Side-chain replacements in a nanobody against a bacterial CdiI immunity protein

The starting design was a 126-residue nanobody with no reliably predicted position on its target, a bacterial CdiI immunity protein domain-containing protein. Nothing was measured in a lab: every structure and outcome here was computed.

Target, possibly one domain of the protein: MTLEPKCEELYSFLSSEFADADFEGKSDEEVVRNTVTPNLIEWHRTIIAEGRAALNSSSFPWRTVGDYANRYFETEEDARIWLTQVLNQLELCVDSISRKNPT

Starting binder: QVQLVETGGGLVQPGGSLRLSCTASGFDIGILTMNWVRQAPGKGLEWLSGIAGRRGRIYYADSVKGRFTISRDNAKNTLYLQMNSLQPDDTAVYFCAKLDIVISSSGSATIHVDYWGQGTQVTVSS

Modelled complex:
């Protein structure tokens, strides 16, 4: 039996930060870079974990990812590439801010 | 199953007003990007307005800016378009839609429609 992955925080992030990027003329890198702040690091780590789990799932919810991000994907593979790159960039930003604000 | 149902169209005199409603089921309009588009007789789709995602930022086409107002009521899962100062050129079938704007390498914009309703007719005539 295959279950849909839980993506509550991932979807919140996509629908809050990516949904208007096309209207604003923002690149994906710009969206990610402008999102990460020191006081939200743990929330971003949760987003990354949910996204990685969704990508490893047998039922990757790629149409739903597109819907929340206001992105059109022709194929599941395009959505996988897109989300992988977004999560990689997010992780780099989280790591960078963590180095500058060690606790 | 996603469903979108438009209501509120009708016949109105030039300078008049109408309020369109779009009730959604199968998803939460408070978190998706929702749009109004129209199709006049013999013409293609024209994007009018959008309300983007959870933050709800609002965008208008220049042709309707200042006359039309998009809004949503998340508790009723309903999208609205208040249309004022209507003119005969506003005659069209109006749709609410979940869609994306796709910009080609030549700079041309096209509309990709994920979901839309049956539409509601607006006729502006003396």
């Amino acid at each position: 039996m295959t279950l849909e992955p839980k993506c509550e925080e991932l979807y919140s992030f996509l629908s809050s930060e990516f949904a208007d990027a096309d209207f604003e003329g923002k690149s994906d890198e710009e969206v990610v870079r402008n999102t990460v702040t020191p006081n939200l690091i743990e929330w971003h780590r949760t987003i990354i974990a949910e996204g990685r789990a969704a990508l490893n799932s047998s039922s990757f919810p790629w149409r739903t990812v597109g819907d929340y991000a206001n992105r059109y994907f022709e194929t599941e593979e395009d959505a996988r590439i897109w989300l992988t790159q977004v999560l990689n960039q997010l992780e780099l930003c989280v790591d960078s801010i963590s180095r500058k604000n060690p606790t | 199953q996603v469903q979108l149902v438009e209501t509120g169209g009708g016949l109105v005199q030039p300078g008049g007003s109408l309020r369109l409603s779009c009730t959604a089921s199968g998803f939460d309009i408070g978190i998706l990007t929702m749009n109004w588009v129209r199709q006049a007789p013999g013409k293609g789709l024209e994007w009018l307005s959008g309300i983007a995602g959870r933050r709800g930022r609002i965008y208008y086409a220049d042709s309707v800016k200042g006359r039309f107002t998009i809004s949503r009521d998340n508790a009723k899962n309903t999208l609205y378009l208040q249309m004022n100062s209507l003119q005969p050129d506003d005659t069209a079938v109006y749709f609410c839609a979940k869609l994306d704007i796709v910009i080609s390498s030549s700079g041309s914009a096209t509309i990709h429609v994920d979901y839309w309703g049956q539409g509601t007719q607006v006729t502006v005539s003396s």

Numbering runs sequentially along each chain and follows no antibody scheme. Each variant was made from, and compared with, the best design so far, called the current lead.

1. G53R, in the binder's CDR2 loop, was disfavored by the calculation. It put a long, positive side chain on a residue that had none. Neither version had a dependable pose, so contacts could not explain the result.

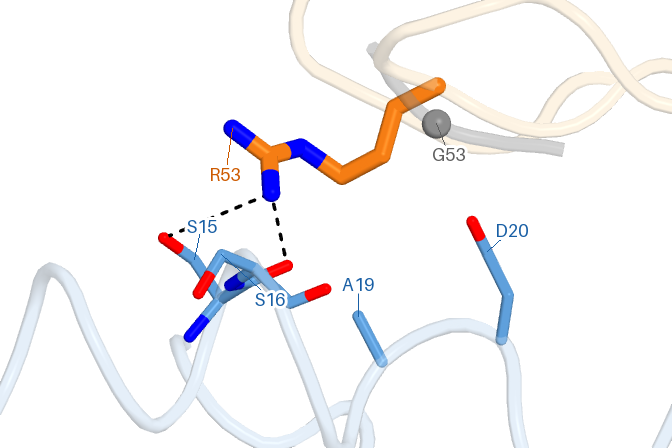
G53R near target S15, S16, A19 and D20, with the old binder overlaid on the new pose (old residue gray, new orange, target blue). Only one of the repeated predictions is pictured each time, with dashes for its possible hydrogen bonds; a bond that most other predictions lack is treated as absent in the text.

2. With K98Y, in CDR3, computed binding went down. A flexible, positive side chain gave way to a neutral aromatic ring, but the binder's placement was too uncertain to show whether charge or shape mattered.

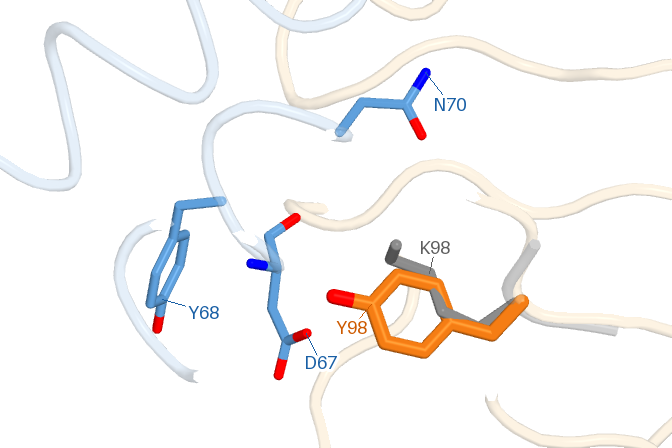
K98Y beside target D67, Y68 and N70.

3. G53S, in CDR2, was disfavored by the calculation. Both a small and a large side chain had now fared worse than glycine, hinting at limited room or a need for backbone flexibility, though no reliable pose supported either idea.

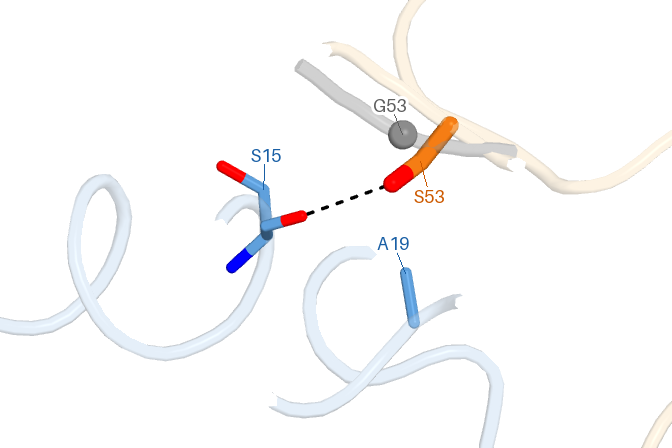
G53S near target S15 and A19.

4. Pairing T33Y in CDR1 with H112D in CDR3 lowered computed binding. One replacement added bulk and the other a negative charge. Their effects could not be separated, and the interface remained undefined.

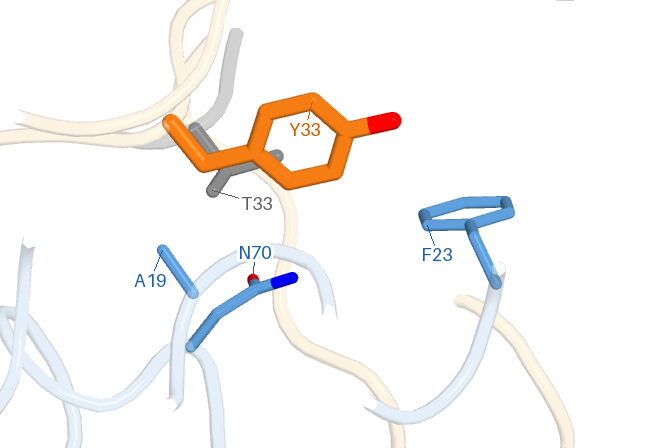
T33Y with target A19, F23 and N70.

5. A52D in CDR2 and Y115Q in CDR3 were together disfavored by the calculation. The binder gained an acid and lost an aromatic ring, again without trustworthy contacts to interpret. The starting design remained the current lead.

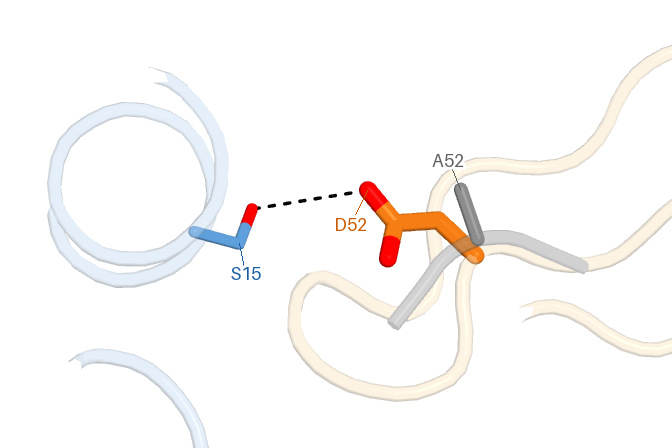
A52D near target S15, with the old binder overlaid on the new pose.

6. With V102R, in CDR3, computed binding went up, and this variant became the current lead. The binder now had a defined pose, in which R102 lay against target Y72 and formed a salt bridge with target E74. Arginine probably suited the site because its long stem can rest on a ring while its charged tip reaches an acid, which valine cannot do.

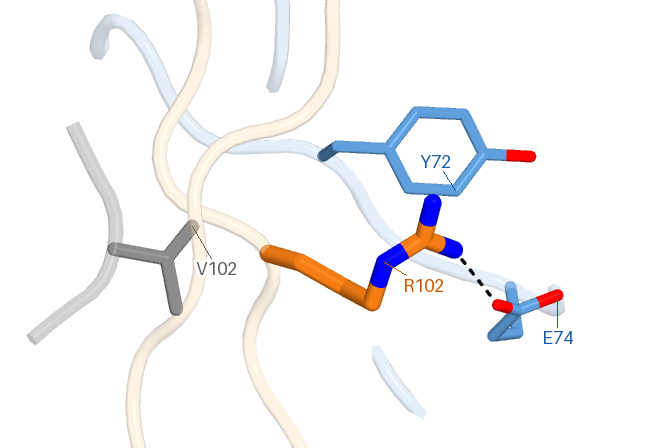
V102R beside target Y72 and E74, with the old binder overlaid on the new pose.

7. R55N in CDR2 plus I101V in CDR3 was favored by the calculation, and both were carried forward. N55 kept arginine's hydrogen bond to the target S16 backbone, gave up packing there and a salt bridge with target E17, and gained a hydrogen bond to target D20. V101, like isoleucine, touched target D22 and made backbone hydrogen bonds with target N70 and Y72. Binder A52 shifted from target F23 to A19, binder R54 settled against target S16, and binder Y115 bonded to target D67. The gain may have come from this wider adjustment, and neither replacement could be credited alone.

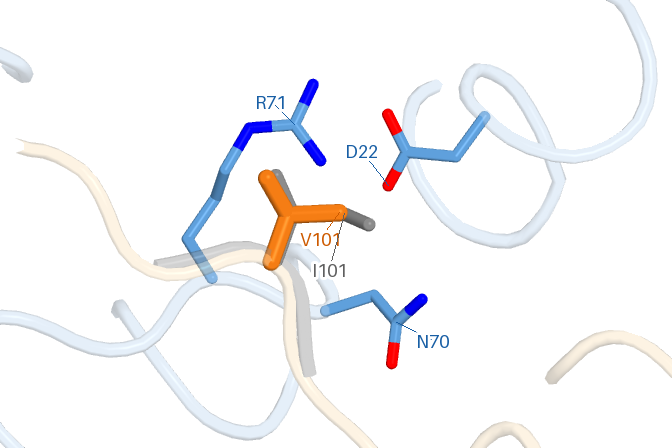
I101V among target D22, N70 and R71.

8. T33F in CDR1 with Y59H in CDR2 sent computed binding sharply down. F33 touched target A19, D20, F23 and N70 but lacked threonine's hydrogen bond to the A19 backbone. H59 kept tyrosine's contacts with target D20 and F23 while losing those with E24. Broader packing apparently did not repay the lost hydrogen bonds, although either replacement could have been responsible.

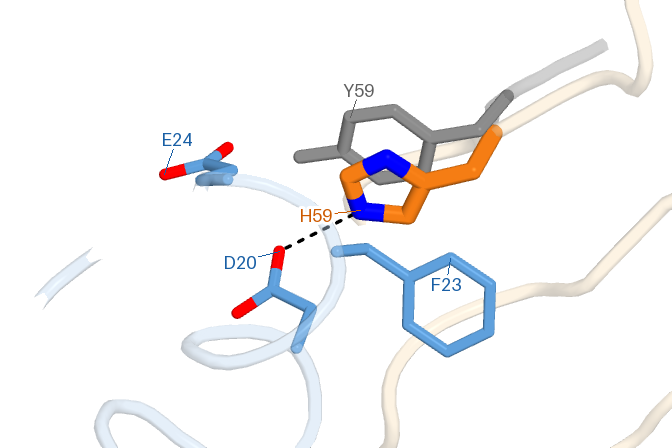
Y59H beside target D20, F23 and E24.

9. N55R in CDR2 and I103T in CDR3 were jointly disfavored by the calculation. R55 recovered the salt bridge with target E17 and lost the bond to target D20, as did binder Y59. I103 had rested on target R71 and F73 and paired its backbone with target Y72, whereas T103 made no lasting contact. Releasing this part of CDR3 was a plausible cause, but it was not tested alone.

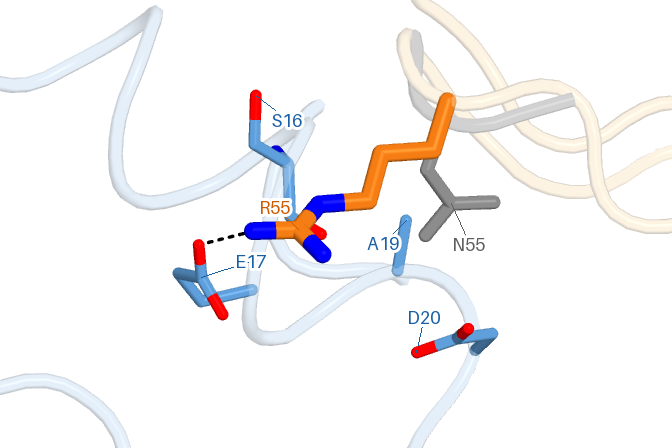
N55R near target S16, E17, A19 and D20.

10. Computed binding went down with R54K, in CDR2. Lysine preserved the charge, along with the packing and backbone pairing at target S15, and added a hydrogen bond to target S12. However, arginine's other hydrogen bond to S15 and its contact with target S16 disappeared, as did the bond from binder Y115 to target D67. Positive charge alone seemed insufficient here.

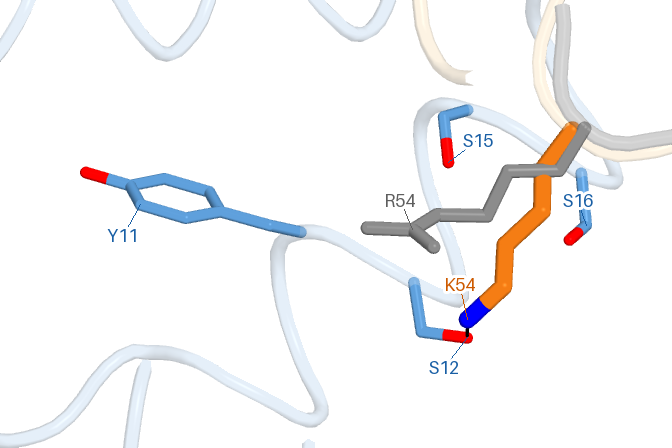
R54K with target Y11, S12, S15 and S16.

11. D100L and D114S, both in CDR3, left computed binding about unchanged, and neither was kept. Each aspartate had sat near the similarly charged target D67. L100 retained the packing against target N70, R71 and Y72, S114 had no stable partner, and binder Y115 lost its bond to D67. Any relief of repulsion was apparently offset by another cost.

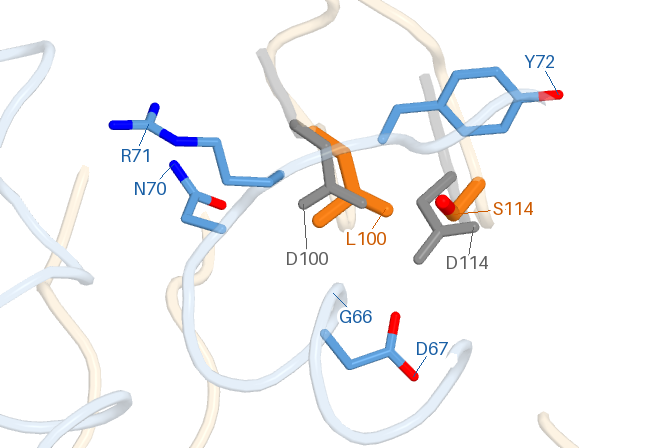
D100L and D114S near target G66, D67, N70, R71 and Y72.

12. G53S in CDR2 combined with D100S in CDR3 was disfavored by the calculation. Where glycine had only grazed the target, S53 bonded to the backbone of target S15, but binder R54 lost its own backbone bond there. S100 removed the negative charge near target D67 but no longer reached target Y72. Binder L32 also left target Y68, and binder A52 left target A19. These losses seemingly outweighed the new bond.

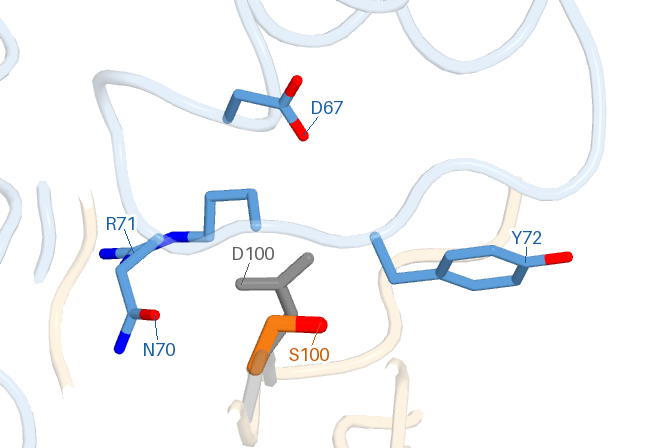
D100S beside target D67, N70, R71 and Y72.

13. With R54S and R57G, both in CDR2, computed binding fell. S54 kept the contacts with target S15 and exchanged packing on target S16 for a bond to its backbone. G57 lost arginine's salt bridge with target D20, and binder Y115 lost its bond to target D67. The missing charge pair was a likely contributor, though not an isolated one.

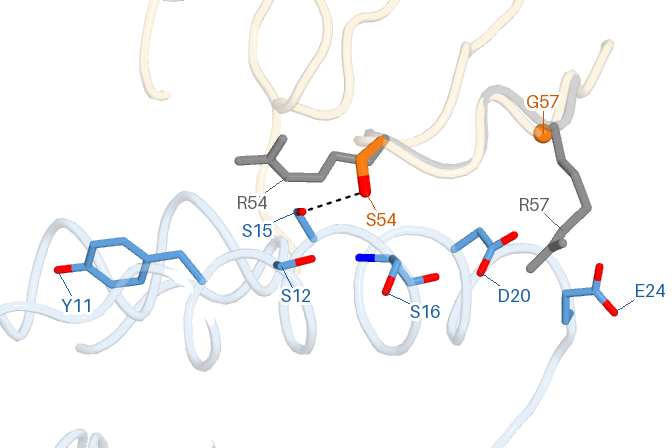
R54S and R57G with target Y11, S12, S15, S16, D20 and E24.

14. D114S alone, in CDR3, was strongly favored by the calculation and joined the current lead. Serine only brushed target Y72, so the benefit probably came from removing an acid near target D67. Binder Y115 now leaned on D67, binder T33 bonded to target N70, and binder I103 reached target W82. Since variant 11 had the same parent, the comparison suggested that D100L had cancelled this gain there.

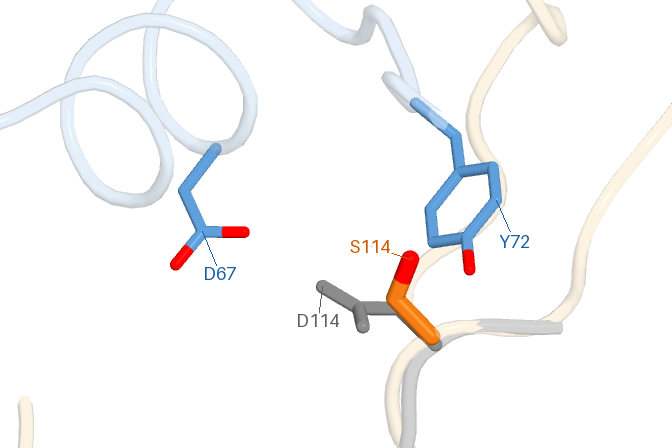
D114S near target D67 and Y72.

15. R57Y in CDR2 with I103K in CDR3 brought computed binding down. Y57 scarcely reached target D20, arginine's salt-bridge partner. K103 found a salt bridge with target D28 but lay near the positive target R71, and it lost isoleucine's packing on target R71, F73 and W82 and its backbone bond with Y72. The new charge pair apparently could not cover the combined losses.

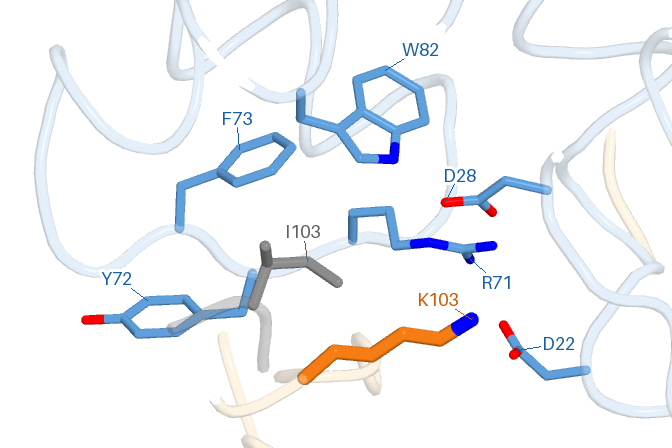
I103K among target D22, D28, R71, Y72, F73 and W82.

16. R54I, in CDR2, was disfavored by the calculation. Isoleucine retained packing and backbone pairing with target S15 but, like lysine, lost the additional hydrogen bond to S15 and the contact with target S16. This suggested that arginine's broad, polar head suited these serines.

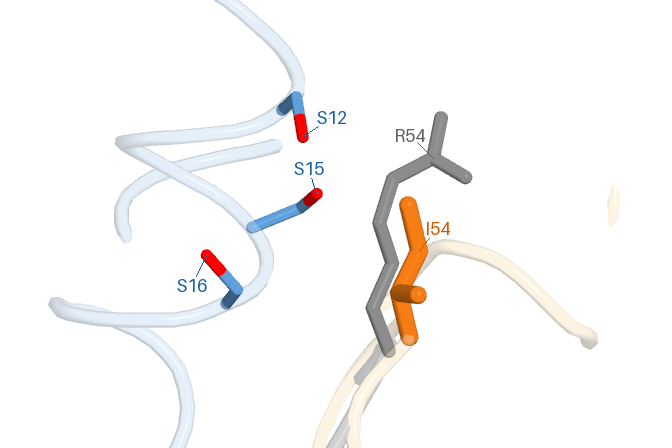
R54I beside target S12, S15 and S16.

17. With T33W, in CDR1, computed binding dropped steeply. Tryptophan spread over target A19, D20, F23 and N70 but lost threonine's hydrogen bonds to the A19 backbone and N70. Binder I103 also lost its backbone bond with target Y72. Every variant with an aromatic residue at position 33 had now fared worse, suggesting a site suited to a small hydroxyl-bearing side chain.

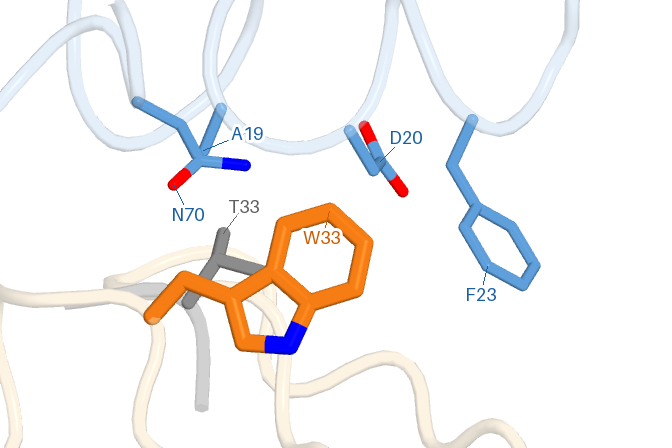
T33W with target A19, D20, F23 and N70.

18. K98R, in CDR3, was heavily disfavored by the calculation. Lysine had lain against target D67 and bonded to its backbone and to target N70. Arginine kept the N70 bond but exchanged the D67 contacts for a salt bridge, while binder T33 lost its bond to N70 and binder I103 left target W82. Lysine's compact tip probably fitted in a way that the wider guanidinium group could not.

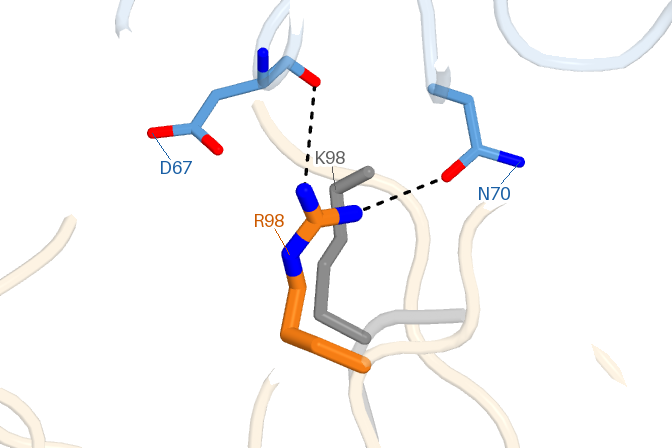
K98R beside target D67 and N70.

19. G50R, in CDR2, lowered computed binding. Glycine had hardly met target F23, whereas arginine pressed against it and formed a salt bridge with target D22. Meanwhile, binder T33 lost its F23 contact and its bond to target N70, and binder Y59 stopped packing against target E24. The added bulk seemed to displace useful neighbors.

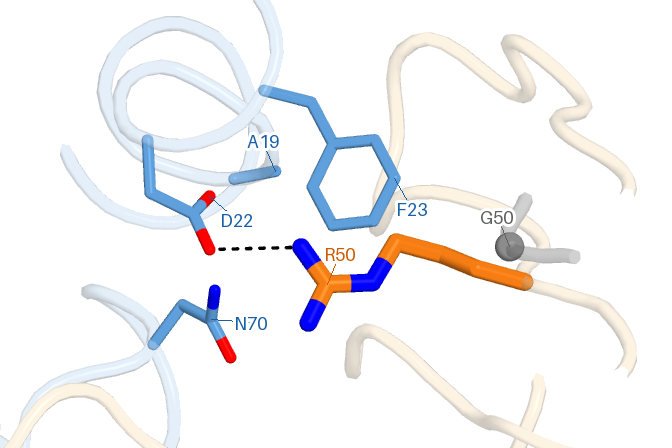
G50R near target A19, D22, F23 and N70.

The best design overall was variant 14, carrying R55N, I101V, V102R and D114S. Its interface was confidently predicted, and its computed binding was far above that of the start.

Final binder: QVQLVETGGGLVQPGGSLRLSCTASGFDIGILTMNWVRQAPGKGLEWLSGIAGRNGRIYYADSVKGRFTISRDNAKNTLYLQMNSLQPDDTAVYFCAKLDVRISSSGSATIHVSYWGQGTQVTVSS

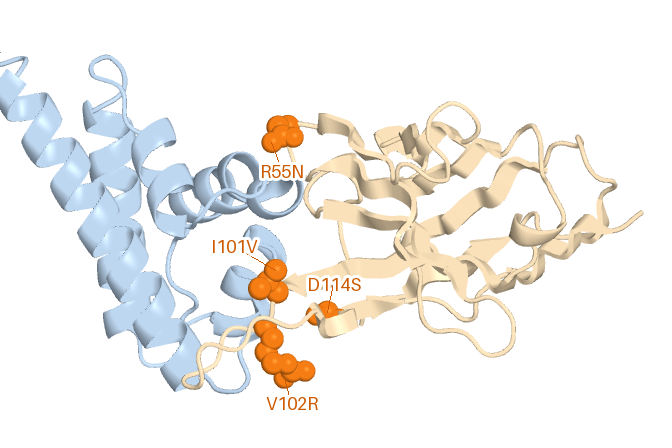
The final complex, with the target pale blue, the binder pale orange and side chains that differ from the start as orange spheres.

Against this target, the predictions favored a CDR3 whose backbone paired with target N70 and Y72 through positions 101 and 103. Nonpolar V101 and I103 suited that stretch, with I103 against target R71, F73 and W82, and R102 between them reaching target E74. Near target D67, the preference was for lysine at binder position 98 and neutral serine at 114. Removing an acid was not always helpful, since no variant replacing binder D100 improved on the current lead.

In the other loops, the predictions favored small, polar T33 for bonding to target A19 and N70, and R54 against target S15 and S16. Binder N55 at the target S16 backbone, R57 at target D20, and Y59 across target D20, F23 and E24 also appeared useful, though they were changed only in pairs. The calculations argued against aromatic bulk at binder position 33, replacing the glycines at 50 and 53, an acid at 114 and, less certainly, polar residues at 103. A new salt bridge was not favored where it displaced existing hydrogen bonds and packing.